# Designing a minibinder against ribosome-binding factor A

Our target is ribosome-binding factor A from Petrotogaceae, a bacterial protein that helps the small ribosomal subunit mature. The site spans two helices, parts of a sheet and nearby loops, and mixes nonpolar, polar and charged side chains.

Target sequence: MSEFRKKMIESEIMKLFNKSYYTLRDPELKGHMVNTNYVKLAKDKSYVDVYVSALDGDMEKIVKKLNKAQGFFRKIIAENIRMFKVPEVRFHIDQGLQASVKVHKLLDSIEYSDENKDEQDDKSDE

We begin with a 78-residue minibinder of three helices, the first and third of which face the target.

Starting sequence: SEEEEEEEEIRIQIIESIKKLRSLQKRAEKKKGISAKEAYKLKNKLKEIAEKAEDDLRDILKLLIRFAGNLADYLEDQ

Predicted starting complex, target first:
């Protein structure tokens, strides 16, 4: 398989999966804003490794749930991408970004600021 | 200092953008008449903020840009 075609398939898988996260019904996955950062298709097409991050939530739990749903994602590939072989789908935490840790650090600093400004919830005006 | 004031403004803009993104996502999940244009507008705003950001703030913004773009792409296919 040419490197150009491999990258084209990887890009198509990434786009399809990113849209699919909005259709998931699992309450533990819904609302965490899961994103595929990149995809690596094996040379022999036996596997596709999918590297994900989320805005918040437990990444290990999210990835475990995604891997349990492998069949759903393989169906998406089978229905939308013309390939001789539908690869096994393996989800991984994108360790290079680690966005959930950085988002938590940011939110902690804002909470200290908000406490100083005091978010007054004045419902008594009625 | 001037750098601390700019960084604090970027942090505020990031938090506002996270709130907006979550709101757009909830509206998209409920199909409440949200257009892809709102998500693309947020994506472009985030890109502008990212040009000023460094270190951890820039990494957070890169993630938000991806989420906004993915949301916009999803809405365009609806």
């Amino acid at each position: 398989m040419s490197e150009f075609r491999k990258k084209m398939i990887e890009s198509e898988i990434m786009k399809l999966f990113n849209k699919s996260y909005y259709t998931l019904r699992d309450p533990e996955l819904k609302g965490h804003m899961v994103n595929t950062n990149y995809v690596k298709l094996a040379k022999d097409k036996s596997y596709v490794d999918v590297y994900v991050s989320a805005l918040d939530g437990d990444m290990e739990k999210i990835v475990k749930k995604l891997n349990k749903a492998q069949g759903f994602f393989r169906k998406i590939i089978a229905e939308n991408i013309r390939m001789f072989k539908v690869p096994e789908v393996r989800f991984h935490i994108d360790q290079g970004l680690q966005a959930s840790v950085k988002v938590h650090k940011l939110l902690d600093s804002i909470e200290y600021s908000d406490e100083n400004k005091d978010e007054q919830d004045d419902k008594s005006d009625e | 200092s001037e750098e601390e004031e700019e960084e604090e403004e970027i942090r505020i803009q990031i938090i506002e953008s996270i709130k907006k993104l979550r709101s757009l996502q909830k509206r998209a999940e409920k199909k409440k008449g949200i257009s892809a244009k709102e998500a693309y507008k947020l994506k472009n705003k985030l890109k502008e903020i990212a040009e000023k950001a460094e270190d951890d703030l820039r990494d957070i913004l890169k993630l938000l840009i991806r989420f906004a773009g993915n949301l916009a792409d999803y809405l365009e296919d609806q």

Nothing here is measured in a laboratory: every structure and every outcome is computed. Each step alters the best binder so far, called the template, and is compared with it.

## Step 1: Position 15

Is the target predicted to be bound less tightly after changing isoleucine 15 to valine?

Prediction: No, about equally tightly. Ile15, on the binder's first helix, rests against target Leu106 and Ile110. Valine keeps Ile110 and trades Leu106 for Leu107. Either branched side chain seems to suit this nonpolar stretch of helix. The template keeps isoleucine.

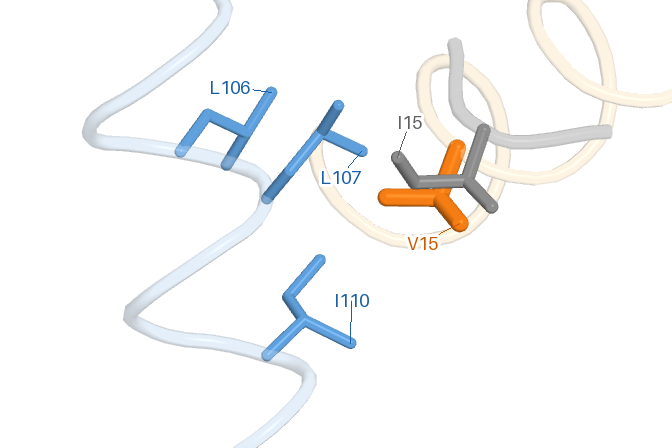
Isoleucine 15 to valine, with the old side chain in gray, the new one in orange, and target Leu106, Leu107 and Ile110 in blue. Each close-up shows one of several predicted models, with close polar atoms joined by dashes; the discussion ignores those that don't recur across predictions.

## Step 2: Positions 22 and 77

True or false: changing arginine 22 to asparagine and aspartate 77 to asparagine loosens predicted binding?

Prediction: True, it binds less tightly. Binder Arg22, on the first helix, forms a salt bridge with target Asp56, and binder Asp77, on the third, forms one with target Lys19. The neutral asparagines lose these bridges and only graze the target. Lost charge pairing is the likely cause, though we cannot divide the cost between the substitutions. Neither is kept.

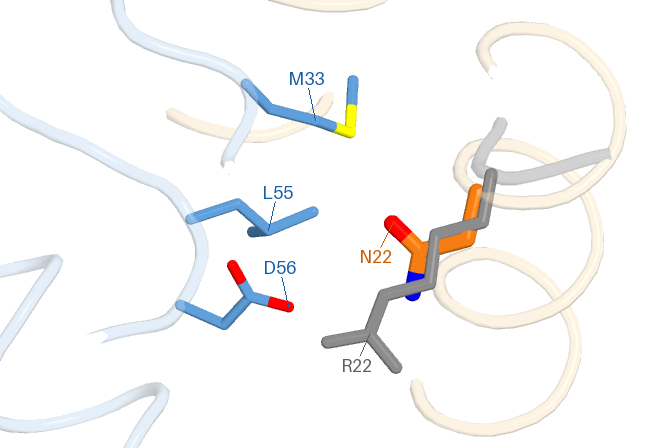
Arginine 22 to asparagine, beside target Met33, Leu55 and Asp56.

## Step 3: Position 57

Should we expect a worse binder after changing leucine 57 to isoleucine?

Prediction: No, it binds about the same. Leu57, on the binder's third helix, only brushes target Leu106, and isoleucine makes no lasting contact. The binder's own Asp56 also loses its salt bridge to target Lys102, which suggests that this bridge contributes little. The template stands.

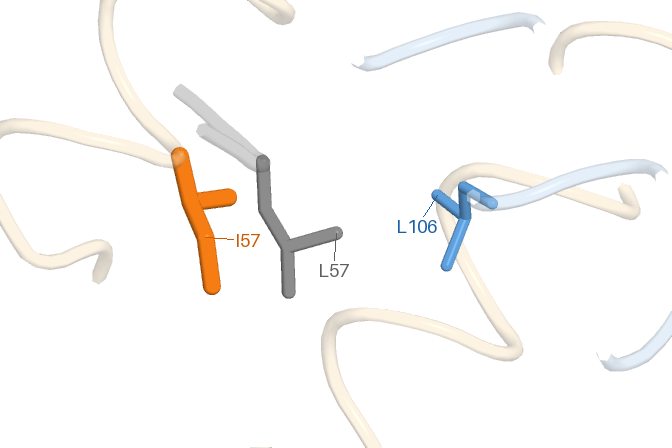
Leucine 57 to isoleucine, shown with target Leu106.

## Step 4: Position 63

What is your opinion: does leucine 63 to phenylalanine push the predicted affinity up or down?

Prediction: Up, by a large margin. Leu63, on the binder's third helix, touches target Ala99. Phenylalanine keeps that contact, extends to target Met33, Asn35, Ser53, Ala54, Leu55 and Leu97, and makes a backbone hydrogen bond with Asn35. The broad, flat ring appears to fill a largely nonpolar pocket that leucine leaves partly empty.

Around it, binder Ile18 and Leu64 now meet target Leu55, and binder Asp59 meets target Leu97, while binder Asp56 lets go of target Lys102. This variant becomes the template.

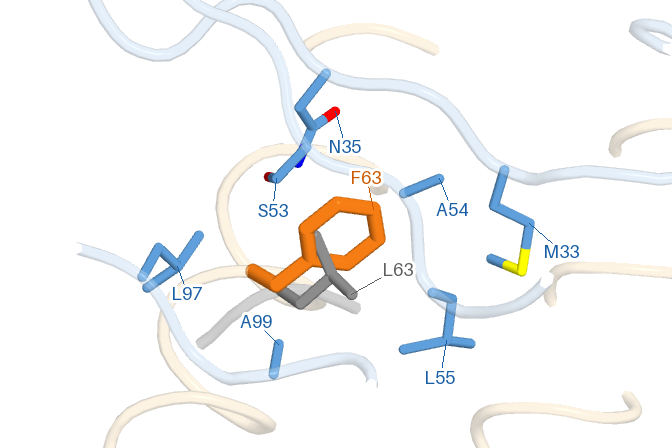
Leucine 63 to phenylalanine, among target Met33, Asn35, Ser53, Ala54, Leu55, Leu97 and Ala99.

## Step 5: Positions 26 and 30

Do lysine 26 to tyrosine and lysine 30 to histidine make the modelled association less stable?

Prediction: No, stability is about the same. Both positions lie on the binder's first helix. Position 26 has no consistent target partner before or after, and the new His30 merely skims the target's Lys30. Rings probably add little where they have so little to lean on. Neither substitution is carried forward.

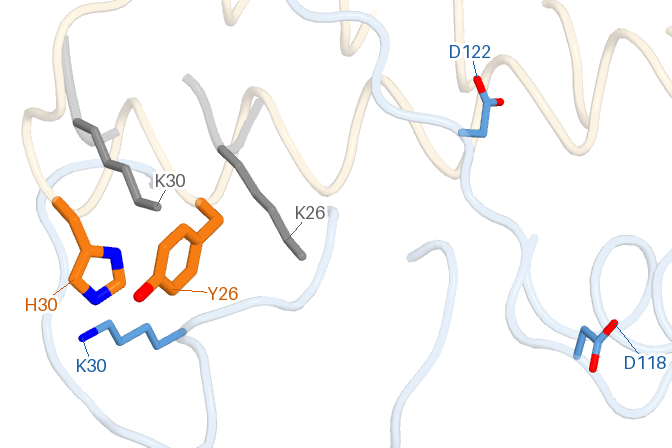
Lysine 26 to tyrosine and lysine 30 to histidine, with target Lys30, Asp118 and Asp122.

## Step 6: Position 59

Do we expect the target to be bound less tightly after changing aspartate 59 to glutamate?

Prediction: Yes, less tightly. Asp59, a turn from Phe63 on the binder's third helix, lies against target Leu97. Glutamate has the same charge but is one carbon longer, and it lies against target Lys102 instead. Binder Leu64 also loses target Leu55. The extra length may disturb packing around the pocket, a loss that the restored bridge from binder Asp56 to target Lys102 does not offset. Aspartate stays.

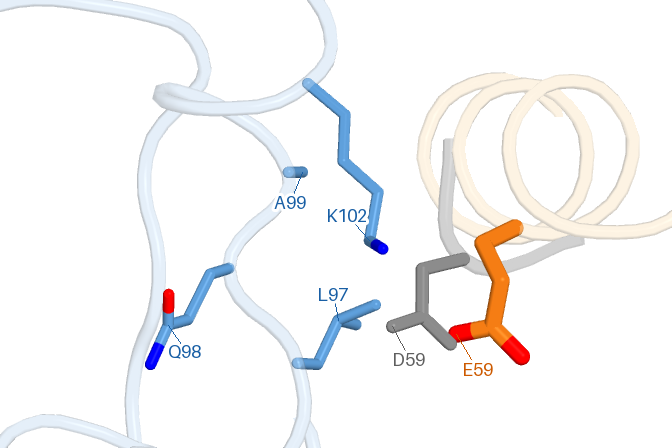
Aspartate 59 to glutamate, near target Leu97, Gln98, Ala99 and Lys102.

## Step 7: Positions 59 and 67

True or false: with aspartate 59 to threonine and phenylalanine 67 to leucine, the variant is predicted to bind less tightly than the template?

Prediction: False; binding is roughly equal. On the binder's third helix, Thr59 keeps target Leu97 and adds Lys102, while Leu67 keeps target Met33 and Asn35 and exchanges Tyr22 for Leu55. Binder Phe63 loses its backbone hydrogen bond and its contact with target Met33, but binder Arg22 and Gln25 gain packing. Gains and losses may cancel, and we cannot tell what either substitution does alone. The template is unchanged.

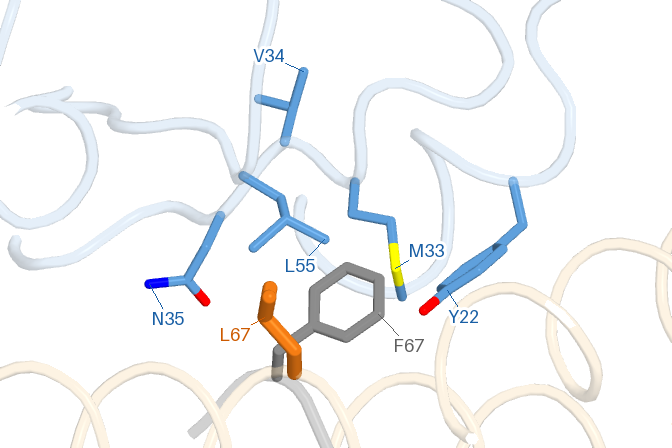
Phenylalanine 67 to leucine, with target Tyr22, Met33, Val34, Asn35 and Leu55.

## Step 8: Position 22

Is the design predicted to be a worse binder after changing arginine 22 to lysine?

Prediction: Yes, it binds worse. Lysine preserves the salt bridge to target Asp56 and even adds contact with target Met33, so the contacts alone do not explain the drop. One possibility is that arginine's flat guanidinium group pairs with a carboxylate better than lysine's amine does. The template keeps arginine.

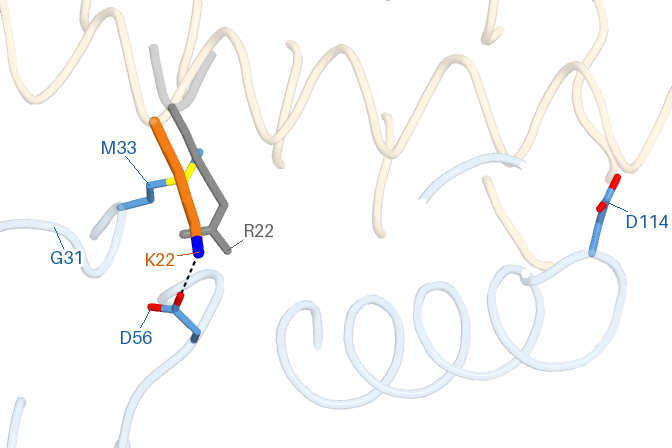
Arginine 22 to lysine, with target Gly31, Met33, Asp56 and Asp114.

## Step 9: Position 63

Which way would you say phenylalanine 63 to methionine moves the computed affinity?

Prediction: Down, and a long way. Of the target residues that surround the ring, methionine holds only Leu55 and Ala99, and the backbone hydrogen bond is gone. Binder Ile18 and Leu64 lose target Leu55, and binder Asp59 loses target Leu97. Being nonpolar is apparently not enough, since a slim, flexible chain cannot reproduce the ring's shape. Phenylalanine stays.

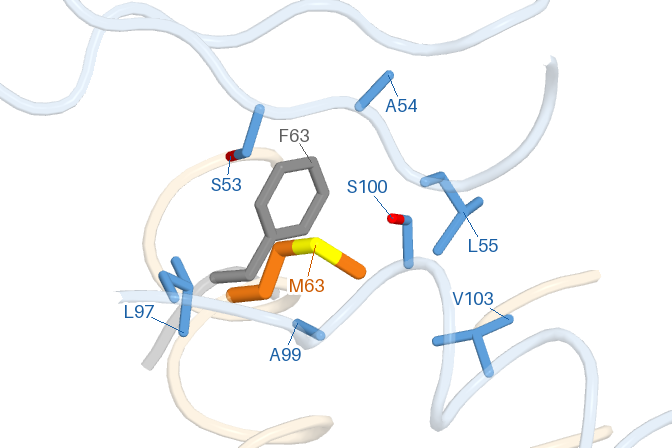
Phenylalanine 63 to methionine, among target Ser53, Ala54, Leu55, Leu97, Ala99, Ser100 and Val103.

## Step 10: Position 26

Does lysine 26 to isoleucine make the predicted complex less stable?

Prediction: No, it is about as stable. Neither side chain holds on to the target from this first-helix position. As with tyrosine in step 5, removing the charge seems to matter little here. We keep the template.

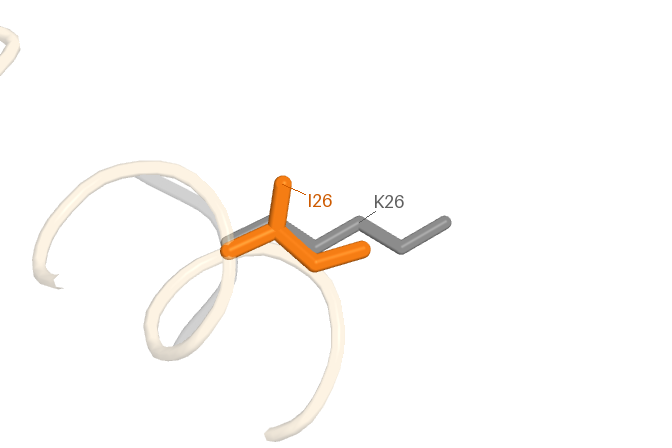
Lysine 26 to isoleucine, with the old binder laid onto the new pose and no target residue near enough to draw.

## Step 11: Position 22

Will the target be bound less tightly, as modelled, after changing arginine 22 to valine?

Prediction: Yes, far less tightly. Short, uncharged valine cannot pair with target Asp56 and scarcely reaches target Met33. Elsewhere, binder Phe63 loses target Met33 and binder Ile18 moves from target Leu55 to Val103. Taken with the asparagine and lysine variants, this suggests that the position needs arginine's reach and shape as well as its charge. Valine is dropped.

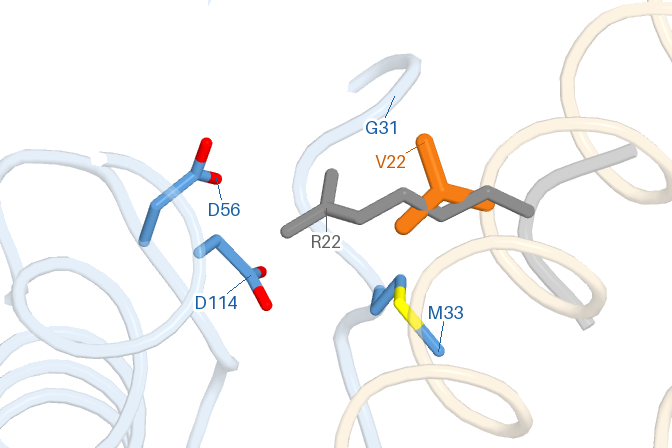
Arginine 22 to valine, with target Gly31, Met33, Asp56 and Asp114.

## Step 12: Position 14

True or false: the isoleucine 14 to histidine variant is expected to bind less tightly than the template?

Prediction: True, and by a wide margin. Binder Ile14 gathers around target Leu106 with its first-helix neighbors Arg11 and Ile15. With histidine, all of them lose Leu106 and the binder shifts on the target, leaving His14 in faint contact with target His104 and Asp108. A polar ring probably fits badly in this nonpolar cluster. Isoleucine stays.

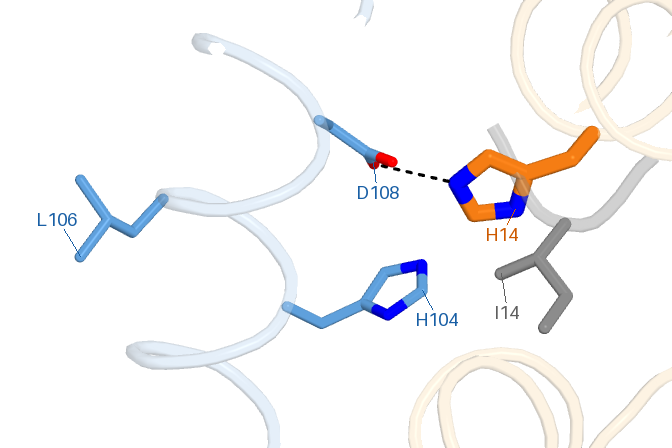
Isoleucine 14 to histidine, beside target His104, Leu106 and Asp108.

## Step 13: Position 63

Does phenylalanine 63 to valine give a worse predicted binder than the template?

Prediction: Yes, a far worse one. Valine touches target Leu97 and Ala99 but no longer reaches the strand residues Asn35, Ser53 and Ala54, or nearby Met33 and Leu55. Binder Asp56 and Asp59 gain salt bridges to target Lys102, which seem a poor exchange for a filled pocket. The template keeps its ring.

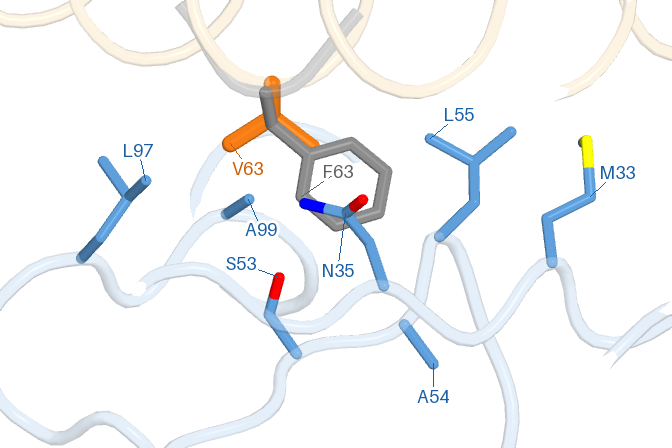
Phenylalanine 63 to valine, among target Met33, Asn35, Ser53, Ala54, Leu55, Leu97 and Ala99.

## Step 14: Positions 26 and 60

In your view, do lysine 26 to arginine and isoleucine 60 to tyrosine raise or lower the predicted affinity?

Prediction: They lower it sharply. Ile60, on the binder's third helix, sits against target Lys102 and Val103, whereas the bulkier tyrosine meets target Leu55, Val103 and Leu107. The binder changes position, and its Phe63 loses both target Ala99 and the backbone hydrogen bond with target Asn35. Since binder position 26 still has no firm contact, crowding by tyrosine is the likelier cause, though it is not tested alone. Both substitutions are dropped.

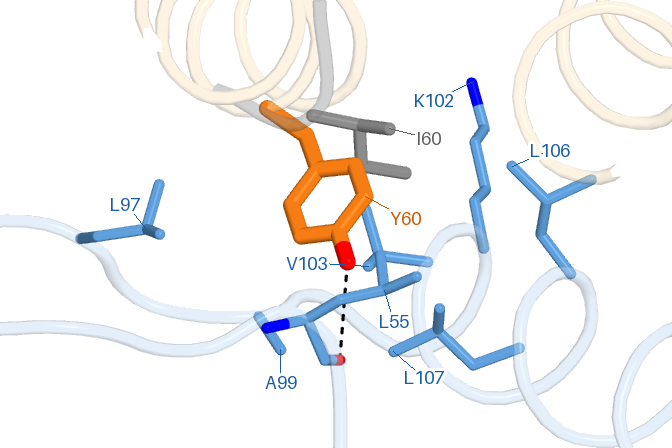
Isoleucine 60 to tyrosine, with target residues including Leu55, Lys102, Val103 and Leu107.

## Step 15: Position 73

Does aspartate 73 to tyrosine make the computed association less stable?

Prediction: Yes, much less stable. Asp73, late in the binder's third helix, only just reaches target Lys19. Tyrosine lies against that lysine, but binder Ile18 and Leu64 lose target Leu55, and binder Arg66 loses target Asn35. Aspartate may attract the lysine without a direct salt bridge, or the ring may nudge the helix out of place. The template keeps aspartate.

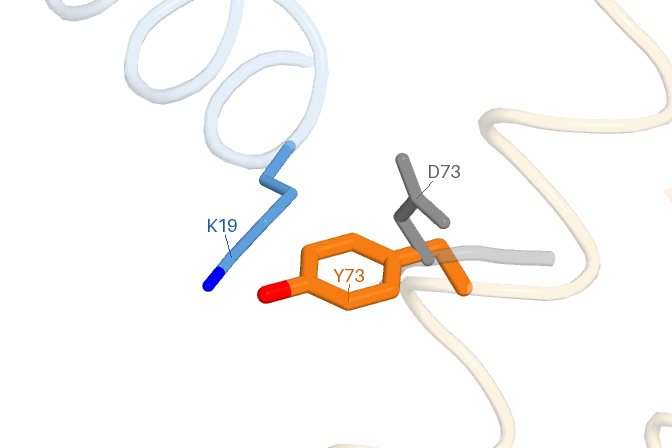
Aspartate 73 to tyrosine, beside target Lys19.

## Step 16: Positions 34 and 38

Is the target predicted to be bound less tightly after changing isoleucine 34 to valine and glutamate 38 to lysine?

Prediction: No, more tightly. Position 34 lies in a binder loop and position 38 on the second helix. Neither has a lasting target contact before or after, so contacts do not explain the gain. The charge reversal might favor distant attraction to the target's acidic tail, but that is conjecture, and neither substitution can be credited alone. Both enter the template.

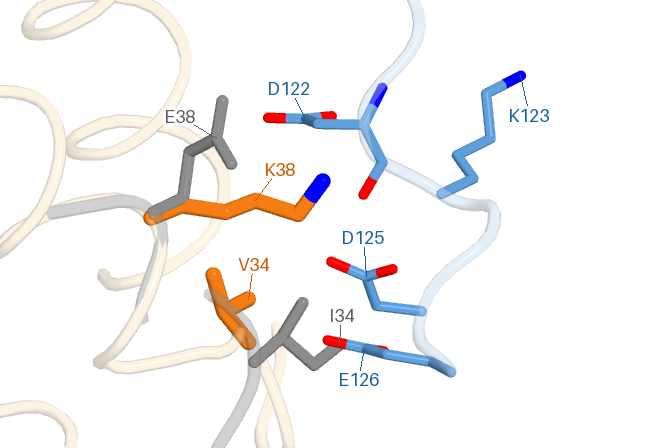
Isoleucine 34 to valine and glutamate 38 to lysine, with the old binder laid onto the new pose and target Asp122, Lys123, Asp125 and Glu126 drawn.

## What does this target want from a binder?

The best design overall is that of step 16, which combines leucine 63 to phenylalanine, isoleucine 34 to valine and glutamate 38 to lysine. It is predicted to bind far better than the starting design, and its interface is modelled with confidence.

Final sequence: SEEEEEEEEIRIQIIESIKKLRSLQKRAEKKKGVSAKKAYKLKNKLKEIAEKAEDDLRDILKFLIRFAGNLADYLEDQ

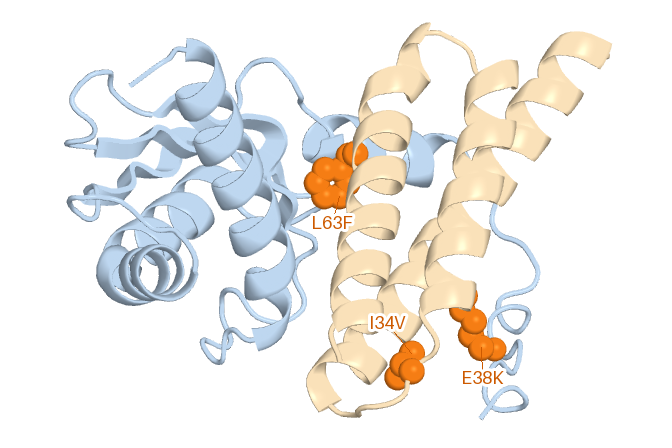
The whole final complex, with the target in pale blue, the binder in pale orange, and side chains that differ from the start as orange spheres.

Above all, the predictions favor phenylalanine at binder position 63, in the pocket lined by target Met33, Leu55, Leu97 and Ala99. They also favor arginine at 22, paired with target Asp56, and isoleucine at 14 and probably 60, against the target helix bearing Val103 and Leu106. Binder position 59 appears to suit a short side chain that stays on target Leu97, and aspartate is favored at 73, and perhaps 77, near target Lys19.

Binder Arg66 and Asn70 add hydrogen bonds to target asparagines, and binder Leu71 and Tyr74 cover target Tyr22, but no step tests them. Binder Val34 and Lys38 are favored as a pair for uncertain reasons, while positions 15, 26, 30 and 57 show some freedom.

The predictions argue against a smaller or more flexible side chain at 63, any of the tested replacements for arginine at 22, a polar ring at 14, extra length at 59, and tyrosine at 73 or probably 60. They also discourage trading packing around the pocket for salt bridges to target Lys102.